# Designing an antibody against a bacterial dihydrofolate reductase

The target, dihydrofolate reductase from a Verrucomicrobiales bacterium: MVEVTLIAAVSADGFISCGRGIPWDLPEDKKHFRAYAEKKWLLLGRVTHSEMSGWFRDHHPLVMTRDAGCKVTPGQCVASVEEALHLAESADQPELLVCGGSQIYAEAMPFADKLVITHVDRILGAGLPFPKIHRQSWEPVSRIIHGTDALHDISFEIITWRRVAALPGAGWTVGEAA

The starting antibody Fv: VH: EVQLQESGPSLVKPSQTLSLTCSVTGDPRAADEISWIRKFPGNKLEYMGYIYKDGNKYYHPSLKSRISITRDTSKNQHYLQLSSVTTEDTATYYCANLLYHYWGEGTLVTVSA VL: DIVLTQSPATLSVTPGDSVSLSCRASQSISRKLHWYQQKSHESPRLLIKYATMSVSGIPSRFSGSGSGTDFTLSINSVETEDFGMYFCQQVYNKPYTFGGGTKLEIK

Backbone model:
């Protein structure tokens, strides 16, 4: 089986950066992403693939697009999350890592087993959205807090979320986060 | 409009090879992956295997010694061969694309002396 | 292999009734379960994918729920066109397997 994980940095008001004009500079979050993505199969859009040009080493990018003539290097094109999962399963991969952008996150969220979200303490007011994390469907399972320091003028926390239907006795109630 | 259509003999003798063709028309992405599924008398469904456009294949372990799934990209045709058949291979055979959820109409193959 | 047990084997109802069909997996399969309808002399038709996801062109009276080992297909206000066989399929691990089916028939 292949675990589907969405990894993203999200503003306090629910926006991701678009490909140009990243609204924050978080070196420790960049290190986190690079470490998490190492040697993994990635699902992403064409814009995100282009933005990550030169970052790919032992990765296997799958670029999701409706363009049947799509060709990318490195990686290959897929038309759906289901096709990406099928390829990852055929290659015995334990995880498919969804790296954005906004449309790709939206299409992948129904398939997601896990979310690794950097919650950035910044309000953007507008931008490309990340899908809403419904607290009745998701529970936090770990949390790492990064306060401000010499390299970070914005605090953030990295929360790993797992999908659950409603886990009795976990300190969460269905509907509280809805 | 996407259409998948199975064709081949409806009667096969025991010990012979069952050979079927799946023809795909419409959206060319419907041929990117073709799976074969069969339904036995009594409504039992069995996933037999697939071939993906890069040539990667999967065969059900119980069929691995007898099954061959191939394609001809120039004809948009996919082929199923099942060797050394017995009466237990009598079933309705379907080709399908399970990534976009298109199914052929199915073809009944009877294995009988 | 992962075994899917569907119950009941046959369900007799009157049009307008609301019904639930069960599929139980021999191990956790997360949400990696599909529901199909198959009428006489037709191919299977996908109704619900990944336990709960709607499929374009399928009437809203069909819905799915569950995760792990226990799954339910619900049909709100059965219509005459809904009679036939219903199968679940797991796509968690190869070989992918199907349940034995539930026959929905007119009372």
């Amino acid at each position: 089986m292949v675990e589907v994980t969405l990894i993203a940095a999200v503003s306090a008001d629910g926006f991701i950066s678009c490909g140009r004009g990243i609204p924050w500079d978080l070196p420790e979050d960049k290190k986190h992403f690079r470490a998490y993505a190492e040697k993994k199969w990635l699902l992403l859009g064409r814009v995100t693939h282009s933005e990550m040009s030169g970052w790919f080493r032992d990765h296997h990018p799958l670029v999701m697009t409706r363009d049947a003539g799509c060709k990318v290097t490195p990686g290959q094109c897929v038309a759906s999350v289901e096709e990406a999962l099928h390829l990852a399963e055929s290659a015995d991969q334990p995880e498919l890592l969804v790296c954005g952008g906004s449309q790709i996150y939206a299409e992948a969220m129904p398939f997601a087993d896990k979310l690794v979200i950097t919650h950035v303490d910044r309000i953007l007011g507008a931008g490309l959205p990340f899908p809403k994390i419904h607290r009745q469907s998701w529970e936090p399972v770990s949390r790492i807090i990064h306060g401000t320091d010499a390299l970070h003028d914005i605090s953030f926390e990295i929360i790993t979320w797992r999908r659950v239907a409603a886990l009795p006795g976990a300190g969460w109630t269905v509907g509280e986060a809805a | 409009e996407v259409q998948l259509q199975e064709s081949g003999p409806s009667l096969v003798k025991p010990s012979q090879t069952l050979s079927l063709t799946c023809s795909v028309t419409g959206d060319p992405r419907a041929a990117d992956e073709i799976s074969w599924i069969r339904k036995f008398p009594g409504n039992k469904l069995e996933y037999m295997g697939y071939i993906y456009k890069d040539g990667n294949k999967y065969y059900h372990p119980s069929l691995k010694s007898r099954i061959s799934i191939t394609r001809d990209t120039s004809k948009n045709q996919h082929y199923l061969q099942l060797s050394s058949v017995t009466t237990e291979d009598t079933a309705t055979y379907y080709c399908a694309n399970l990534l976009y959820h298109y199914w052929g109409e199915g073809t009944l193959v009877t294995v009988s002396a | 292999d992962i075994v899917l047990t569907q119950s009941p084997a046959t369900l007799s109802v009157t049009p307008g009734d609301s019904v639930s069909l069960s599929c139980r997996a021999s191990q956790s399969i997360s949400r990696k379960l599909h529901w199909y309808q198959q009428k006489s002399h037709e191919s299977p038709r996908l109704l619900i994918k990944y336990a709960t996801m709607s499929v374009s062109g399928i009437p809203s009276r069909f819905s799915g729920s569950g995760s792990g080992t226990d799954f339910t297909l619900s049909i709100n206000s059965v219509e005459t066109e809904d009679f036939g066989m219903y199968f679940c399929q797991q796509v968690y691990n190869k070989p992918y397997t199907f349940g034995g089916g539930t026959k929905l028939e007119i009372k």

H: and L: mark heavy- and light-chain residues, numbered sequentially along each chain; unprefixed residues are the target's. Initially, the heavy chain meets a helix bearing Glu82, Glu83, His86 and Ser90. The light chain reaches Glu82, Glu89, the N-terminus and the loop around Phe111.

All structures and binding outcomes here are computed, not measured. Each design modifies the reference, the best design so far, and is compared with it.

## Design 1: H:Glu33Asn/H:Tyr50Leu/L:Ser30Lys

What happens when CDR-H1 loses an acid, CDR-H2 loses a ring and CDR-L1 gains a charge?

Prediction: Computed binding goes up, and this becomes the reference. L:Lys30 forms a salt bridge with Asp113, which serine only grazed. Both heavy-chain positions give up hydrogen bonds to His86, and the pose shifts, moving H:Tyr52's hydrogen bond from Glu83 to Glu89. No single change can take the credit.

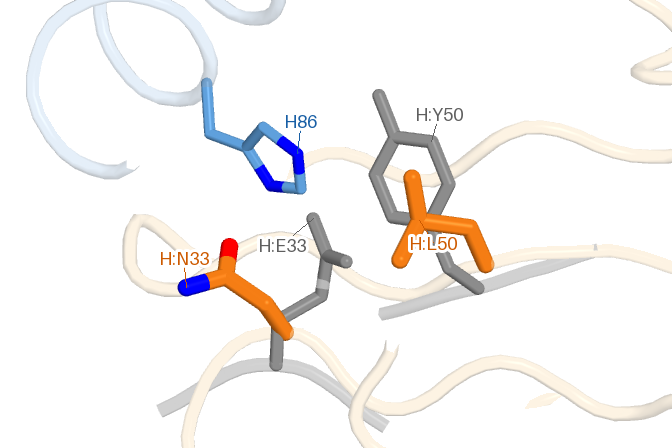
H:Tyr50Leu and H:Glu33Asn near His86, the old binder overlaid on the new pose, with old side chains gray, new ones orange and target residues blue. Throughout, dashed lines are the polar contacts of just the one model drawn; only those that persist from model to model count as bonds in the text.

## Design 2: H:Asn56Thr/H:Tyr100His/L:Lys30Asn

How do three polar replacements fare?

Prediction: The design is predicted to bind more weakly. The L:Lys30 salt bridge to Asp113 becomes a hydrogen bond, and H:Thr56 loses asparagine's bond to the Ser90 backbone. Either loss could contribute, while H:His100 finds no lasting partner.

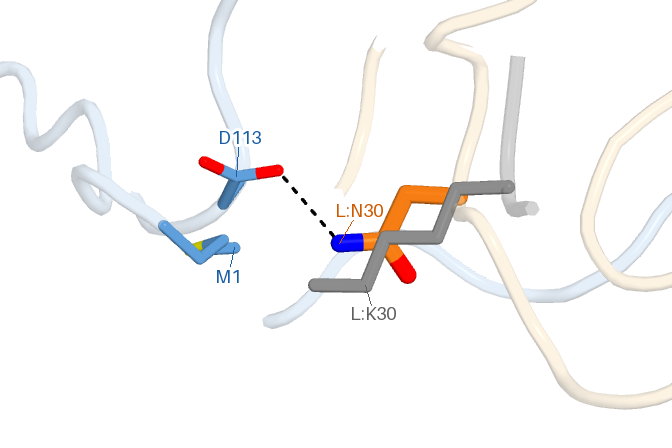
L:Lys30Asn with Met1 and Asp113.

## Design 3: H:His101Asp

What does an acid do in CDR-H3?

Prediction: Computed binding drops sharply, and no reliable pose emerges. Histidine lay at the edge of Glu82, so charge repulsion is a plausible cause.

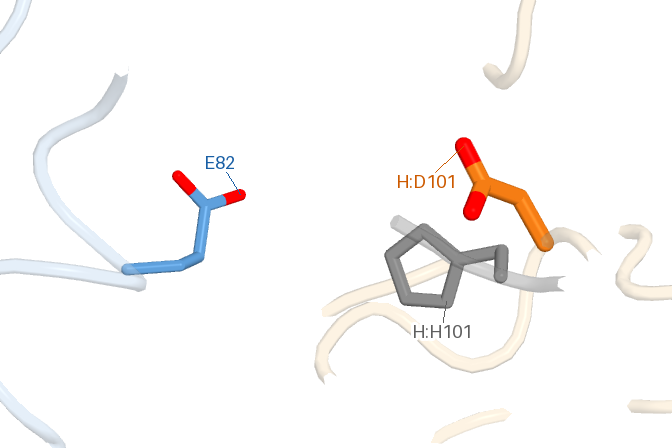
H:His101Asp beside Glu82.

## Design 4: H:Tyr52Arg

Can arginine stand in for this CDR-H2 tyrosine?

Prediction: The change is computed to be strongly unfavorable, leaving the pose uncertain. Tyrosine lay against His86, Glu89 and Ser90 and hydrogen-bonded to Glu89. A flexible, charged chain apparently cannot replace that flat surface, even with an acid nearby.

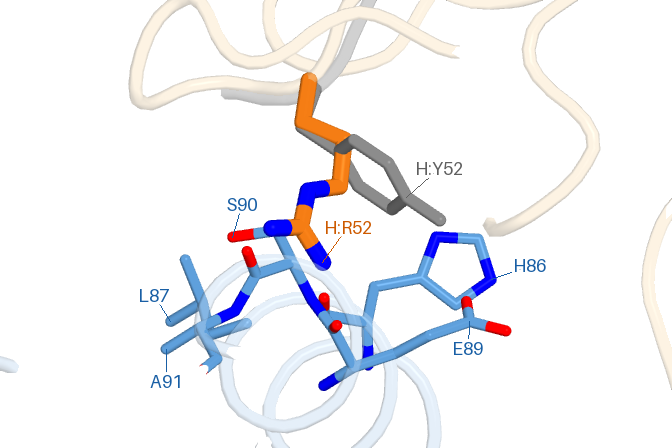
H:Tyr52Arg overlaid on the earlier pose, with His86, Glu89 and Ser90.

## Design 5: H:Tyr52Phe

What if the same tyrosine loses only its hydroxyl?

Prediction: Computed binding is about the same, so tyrosine stays. Phenylalanine loses the Glu89 bond but still covers His86 and Ser90, suggesting that the ring matters most. New L:Arg31 contacts with Ala112 and Asp113 may also compensate.

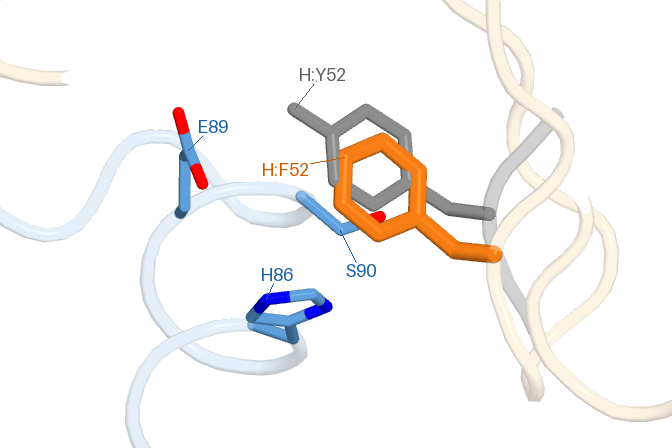
H:Tyr52Phe with His86, Glu89 and Ser90.

## Design 6: L:Thr52Phe

How does a large hydrophobic residue fare here in CDR-L2?

Prediction: It is predicted to bind more tightly and joins the reference. Threonine had no lasting contact, whereas phenylalanine reaches Trp172 and Ala177 near the target's C-terminus, probably burying additional nonpolar surface.

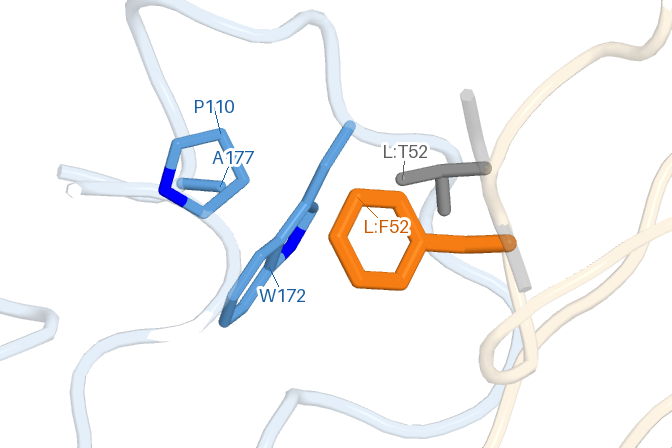
L:Thr52Phe with Pro110, Trp172 and Ala177.

## Design 7: L:Lys32Arg

Does it matter which positive residue sits here in CDR-L1?

Prediction: Arginine is computed to be favorable and is carried forward. Lysine only brushed Met1, Val2 and Leu85. Arginine rests against Met1, hydrogen-bonds to the Val2 backbone and forms a salt bridge with Asp113, probably because its broad guanidinium group can serve several partners. Elsewhere, H:Asn33 gains a bond to His86, while H:Lys53 loses its salt bridge with Glu83.

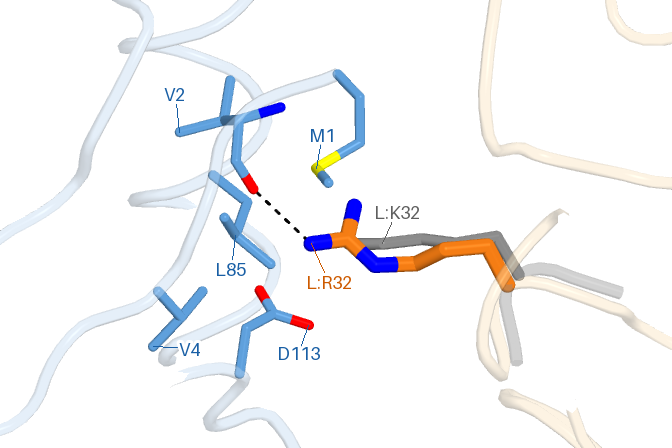
L:Lys32Arg with Met1, Val2, Leu85 and Asp113.

## Design 8: H:Arg29Glu

What follows from reversing a charge in CDR-H1?

Prediction: Computed binding is essentially unchanged, and the reference stands. Neither side chain holds on to the target in this pose, which likely explains the indifference.

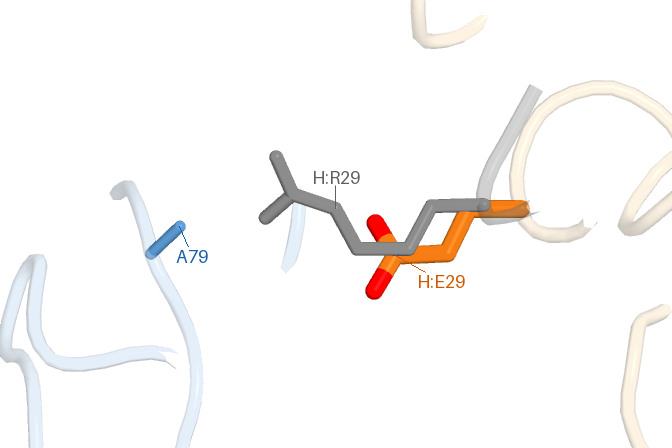
H:Arg29Glu near Ala79.

## Design 9: L:Met53Trp

What does extra bulk do at this CDR-L2 position?

Prediction: The design is predicted to bind much more weakly. Methionine fits against both Pro110 and Phe111, but tryptophan keeps only Pro110. The spot seems to need a side chain that can bend to its shape.

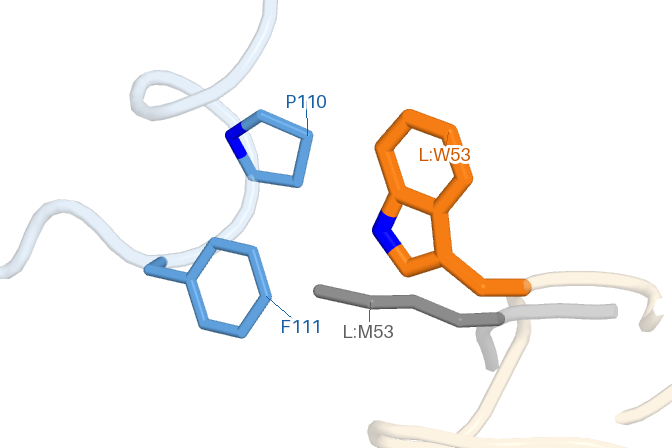
L:Met53Trp with Pro110 and Phe111.

## Design 10: H:Tyr52Gln/L:Arg31Lys/L:Tyr50Phe

How does glutamine in CDR-H2 combine with two conservative light-chain changes?

Prediction: Computed binding falls steeply, with no dependable pose. In the reference, L:Arg31 bonds to the Pro110 backbone and L:Tyr50 touches Glu82 and Phe111. Losing the H:Tyr52 ring is a reasonable suspect, though the changes cannot be separated.

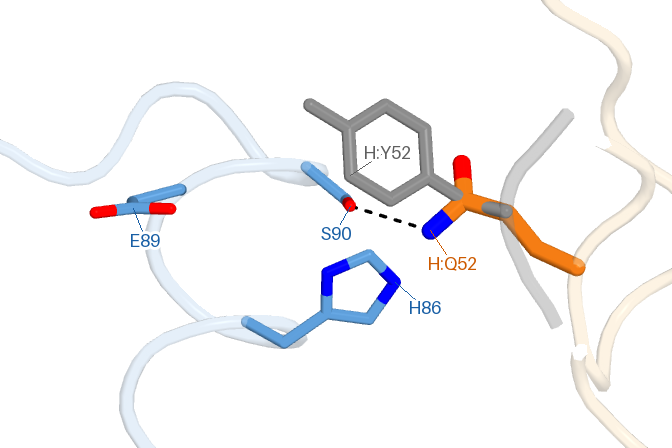
H:Tyr52Gln with His86, Glu89 and Ser90.

## Design 11: H:Tyr100Phe

What if a CDR-H3 tyrosine loses its hydroxyl?

Prediction: This is computed to be highly unfavorable. Tyrosine only skimmed Glu83, and phenylalanine makes no lasting contact, so local contacts do not explain the result. The effect may be indirect, since H:Asn33 loses His86 and H:Tyr52 loses its Glu89 bond.

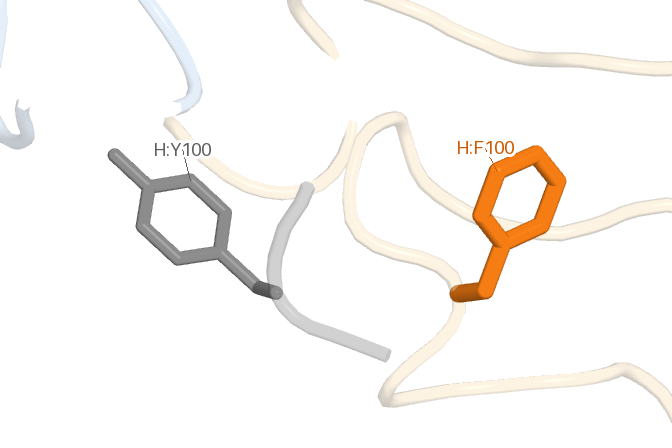
H:Tyr100Phe, the old binder overlaid on the new pose, with no target residue close enough to draw.

## Design 12: L:Arg31Leu/L:Tyr50Gln/L:Tyr96Phe

What comes of one change in each light-chain CDR?

Prediction: Computed binding goes down substantially. L:Leu31 cannot bond to the Pro110 backbone, L:Gln50 loses Glu82, and L:Phe96 lacks the hydroxyl that held Glu89. Removing the like-charge pairing of L:Arg31 with Arg163 evidently does not offset these losses.

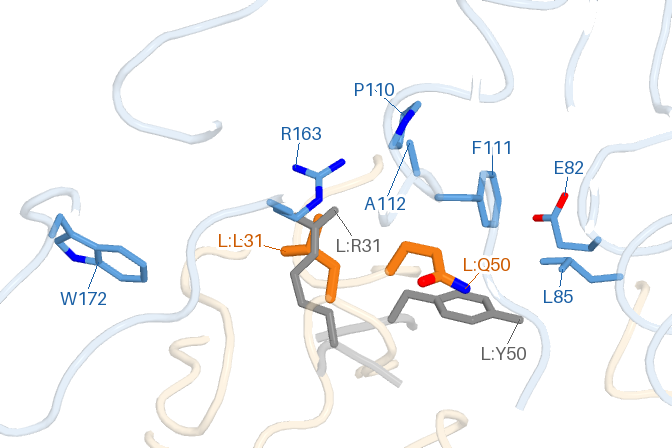
L:Arg31Leu and L:Tyr50Gln with Glu82, Pro110, Phe111 and Arg163.

## Design 13: H:Asn33Asp/H:Tyr52Thr/L:Arg31Phe

How do an acid in CDR-H1, threonine in CDR-H2 and a ring in CDR-L1 work together?

Prediction: Much weaker binding is predicted. H:Asp33 preserves the bond to His86, but H:Thr52 no longer reaches the helix. L:Phe31 stays against Arg163 without bonding to Pro110. Either loss could be responsible.

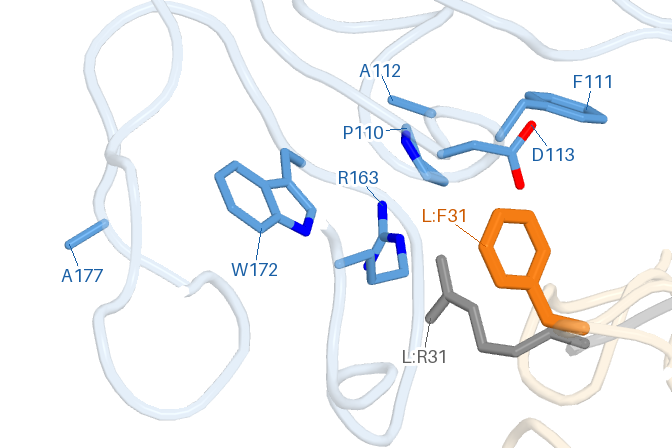
L:Arg31Phe with Pro110, Asp113 and Arg163.

## Design 14: H:Tyr52Leu

Is an aliphatic side chain equivalent to an aromatic one here?

Prediction: Leucine is computed to be very unfavorable. It touches His86, Leu87 and Ser90, but loses Glu89, and the hydrogen bonds from H:Asn33 and H:Asn56 disappear. Since phenylalanine was tolerated, ring shape seems to matter beyond hydrophobicity.

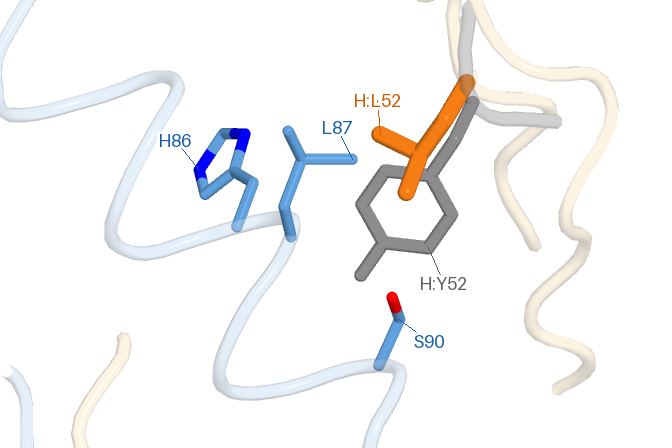
H:Tyr52Leu with His86, Leu87 and Ser90, the old binder overlaid on the new pose.

## Design 15: H:Arg29Val/H:Asn33Tyr/H:Leu50Tyr

What do a valine and two tyrosines bring to the heavy chain?

Prediction: Computed binding goes down. Both rings meet His86, but the H:Asn33 hydrogen bond is gone, and H:Val29 makes no lasting contact. H:Tyr52 moves from Glu89 back to Glu83, which H:Asp32 also approaches. The added bulk may push the loops into a poorer arrangement.

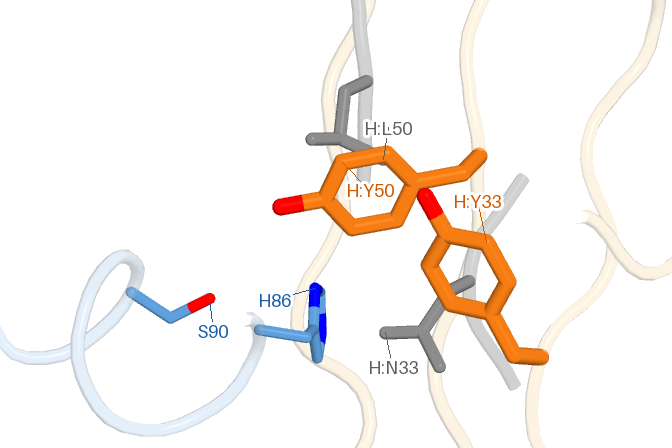
H:Asn33Tyr and H:Leu50Tyr with His86 and Ser90.

## Design 16: H:Leu50Val/H:Asn56Asp/H:Tyr100Asp

What about a smaller aliphatic residue and two aspartates?

Prediction: The design is predicted to bind far more weakly, in a different pose. H:Asp56 trades the Ser90 backbone for that of Gly175, H:Asp100 pairs with Arg143, and H:Val50 stays out of contact. Added negative charge may suit the acidic helix poorly.

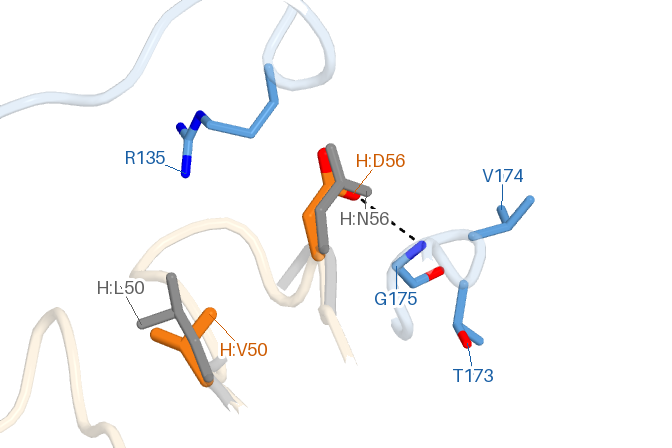
H:Asn56Asp and H:Leu50Val with Arg135, Val174 and Gly175, the old binder overlaid on the new pose.

## Design 17: H:Tyr52Leu/H:Asn56Phe/L:Phe52Tyr

What happens when CDR-H2's ring changes position and CDR-L2 gains a hydroxyl?

Prediction: Computed binding declines sharply. H:Leu52 retains only His86, H:Phe56 touches Ser90 without asparagine's hydrogen bond, and L:Tyr52 loosens phenylalanine's contact with Val174 and Ala177. H:Tyr52Leu was already costly alone, so the other changes are hard to judge.

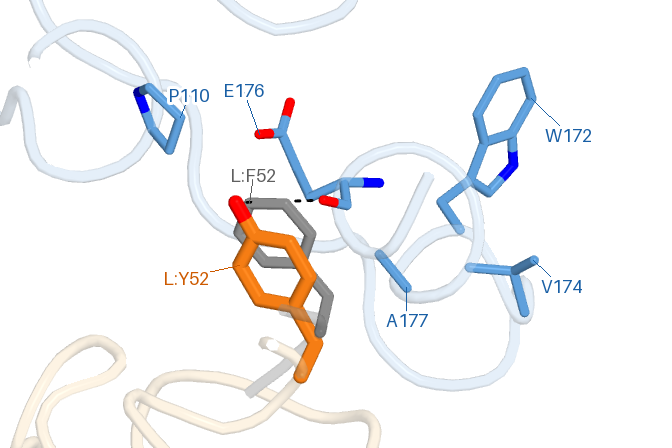
L:Phe52Tyr with Pro110, Val174 and Ala177.

## What this target wants

Design 7 is the best overall, carrying H:Glu33Asn/H:Tyr50Leu/L:Ser30Lys/L:Thr52Phe/L:Lys32Arg. It is predicted to bind much more tightly than the start, with a confidently modelled interface.

Its sequence: VH: EVQLQESGPSLVKPSQTLSLTCSVTGDPRAADNISWIRKFPGNKLEYMGLIYKDGNKYYHPSLKSRISITRDTSKNQHYLQLSSVTTEDTATYYCANLLYHYWGEGTLVTVSA VL: DIVLTQSPATLSVTPGDSVSLSCRASQSIKRRLHWYQQKSHESPRLLIKYAFMSVSGIPSRFSGSGSGTDFTLSINSVETEDFGMYFCQQVYNKPYTFGGGTKLEIK

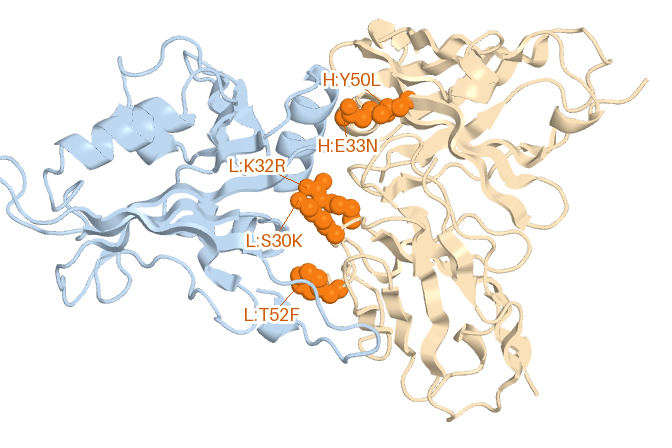
The final complex, with the target pale blue, the binder pale orange and side chains that differ from the start as orange spheres.

On the helix, the predictions favor an aromatic ring at H:52 against His86 and Ser90. The best model surrounds it with hydrogen bonds from H:Asn33 to His86, H:Asn56 to the Ser90 backbone and L:Tyr96 to Glu89, while L:Lys49 and L:Tyr50 hold Glu82.

Near the N-terminus, they favor positive charge, with L:Lys30 pairing with Glu3 and Asp113, and L:Arg32 engaging Asp113 and the Val2 backbone. L:Arg31 bonds to the Pro110 backbone, though it was never changed alone. The nonpolar patches suit flexible L:Met53 against Pro110 and Phe111, and L:Phe52 against the C-terminal tail.

The predictions argue against nonaromatic residues at H:52, tryptophan at L:53 and aspartate at H:101, near Glu82. They also favor keeping H:Tyr100, despite its scant contact with the target.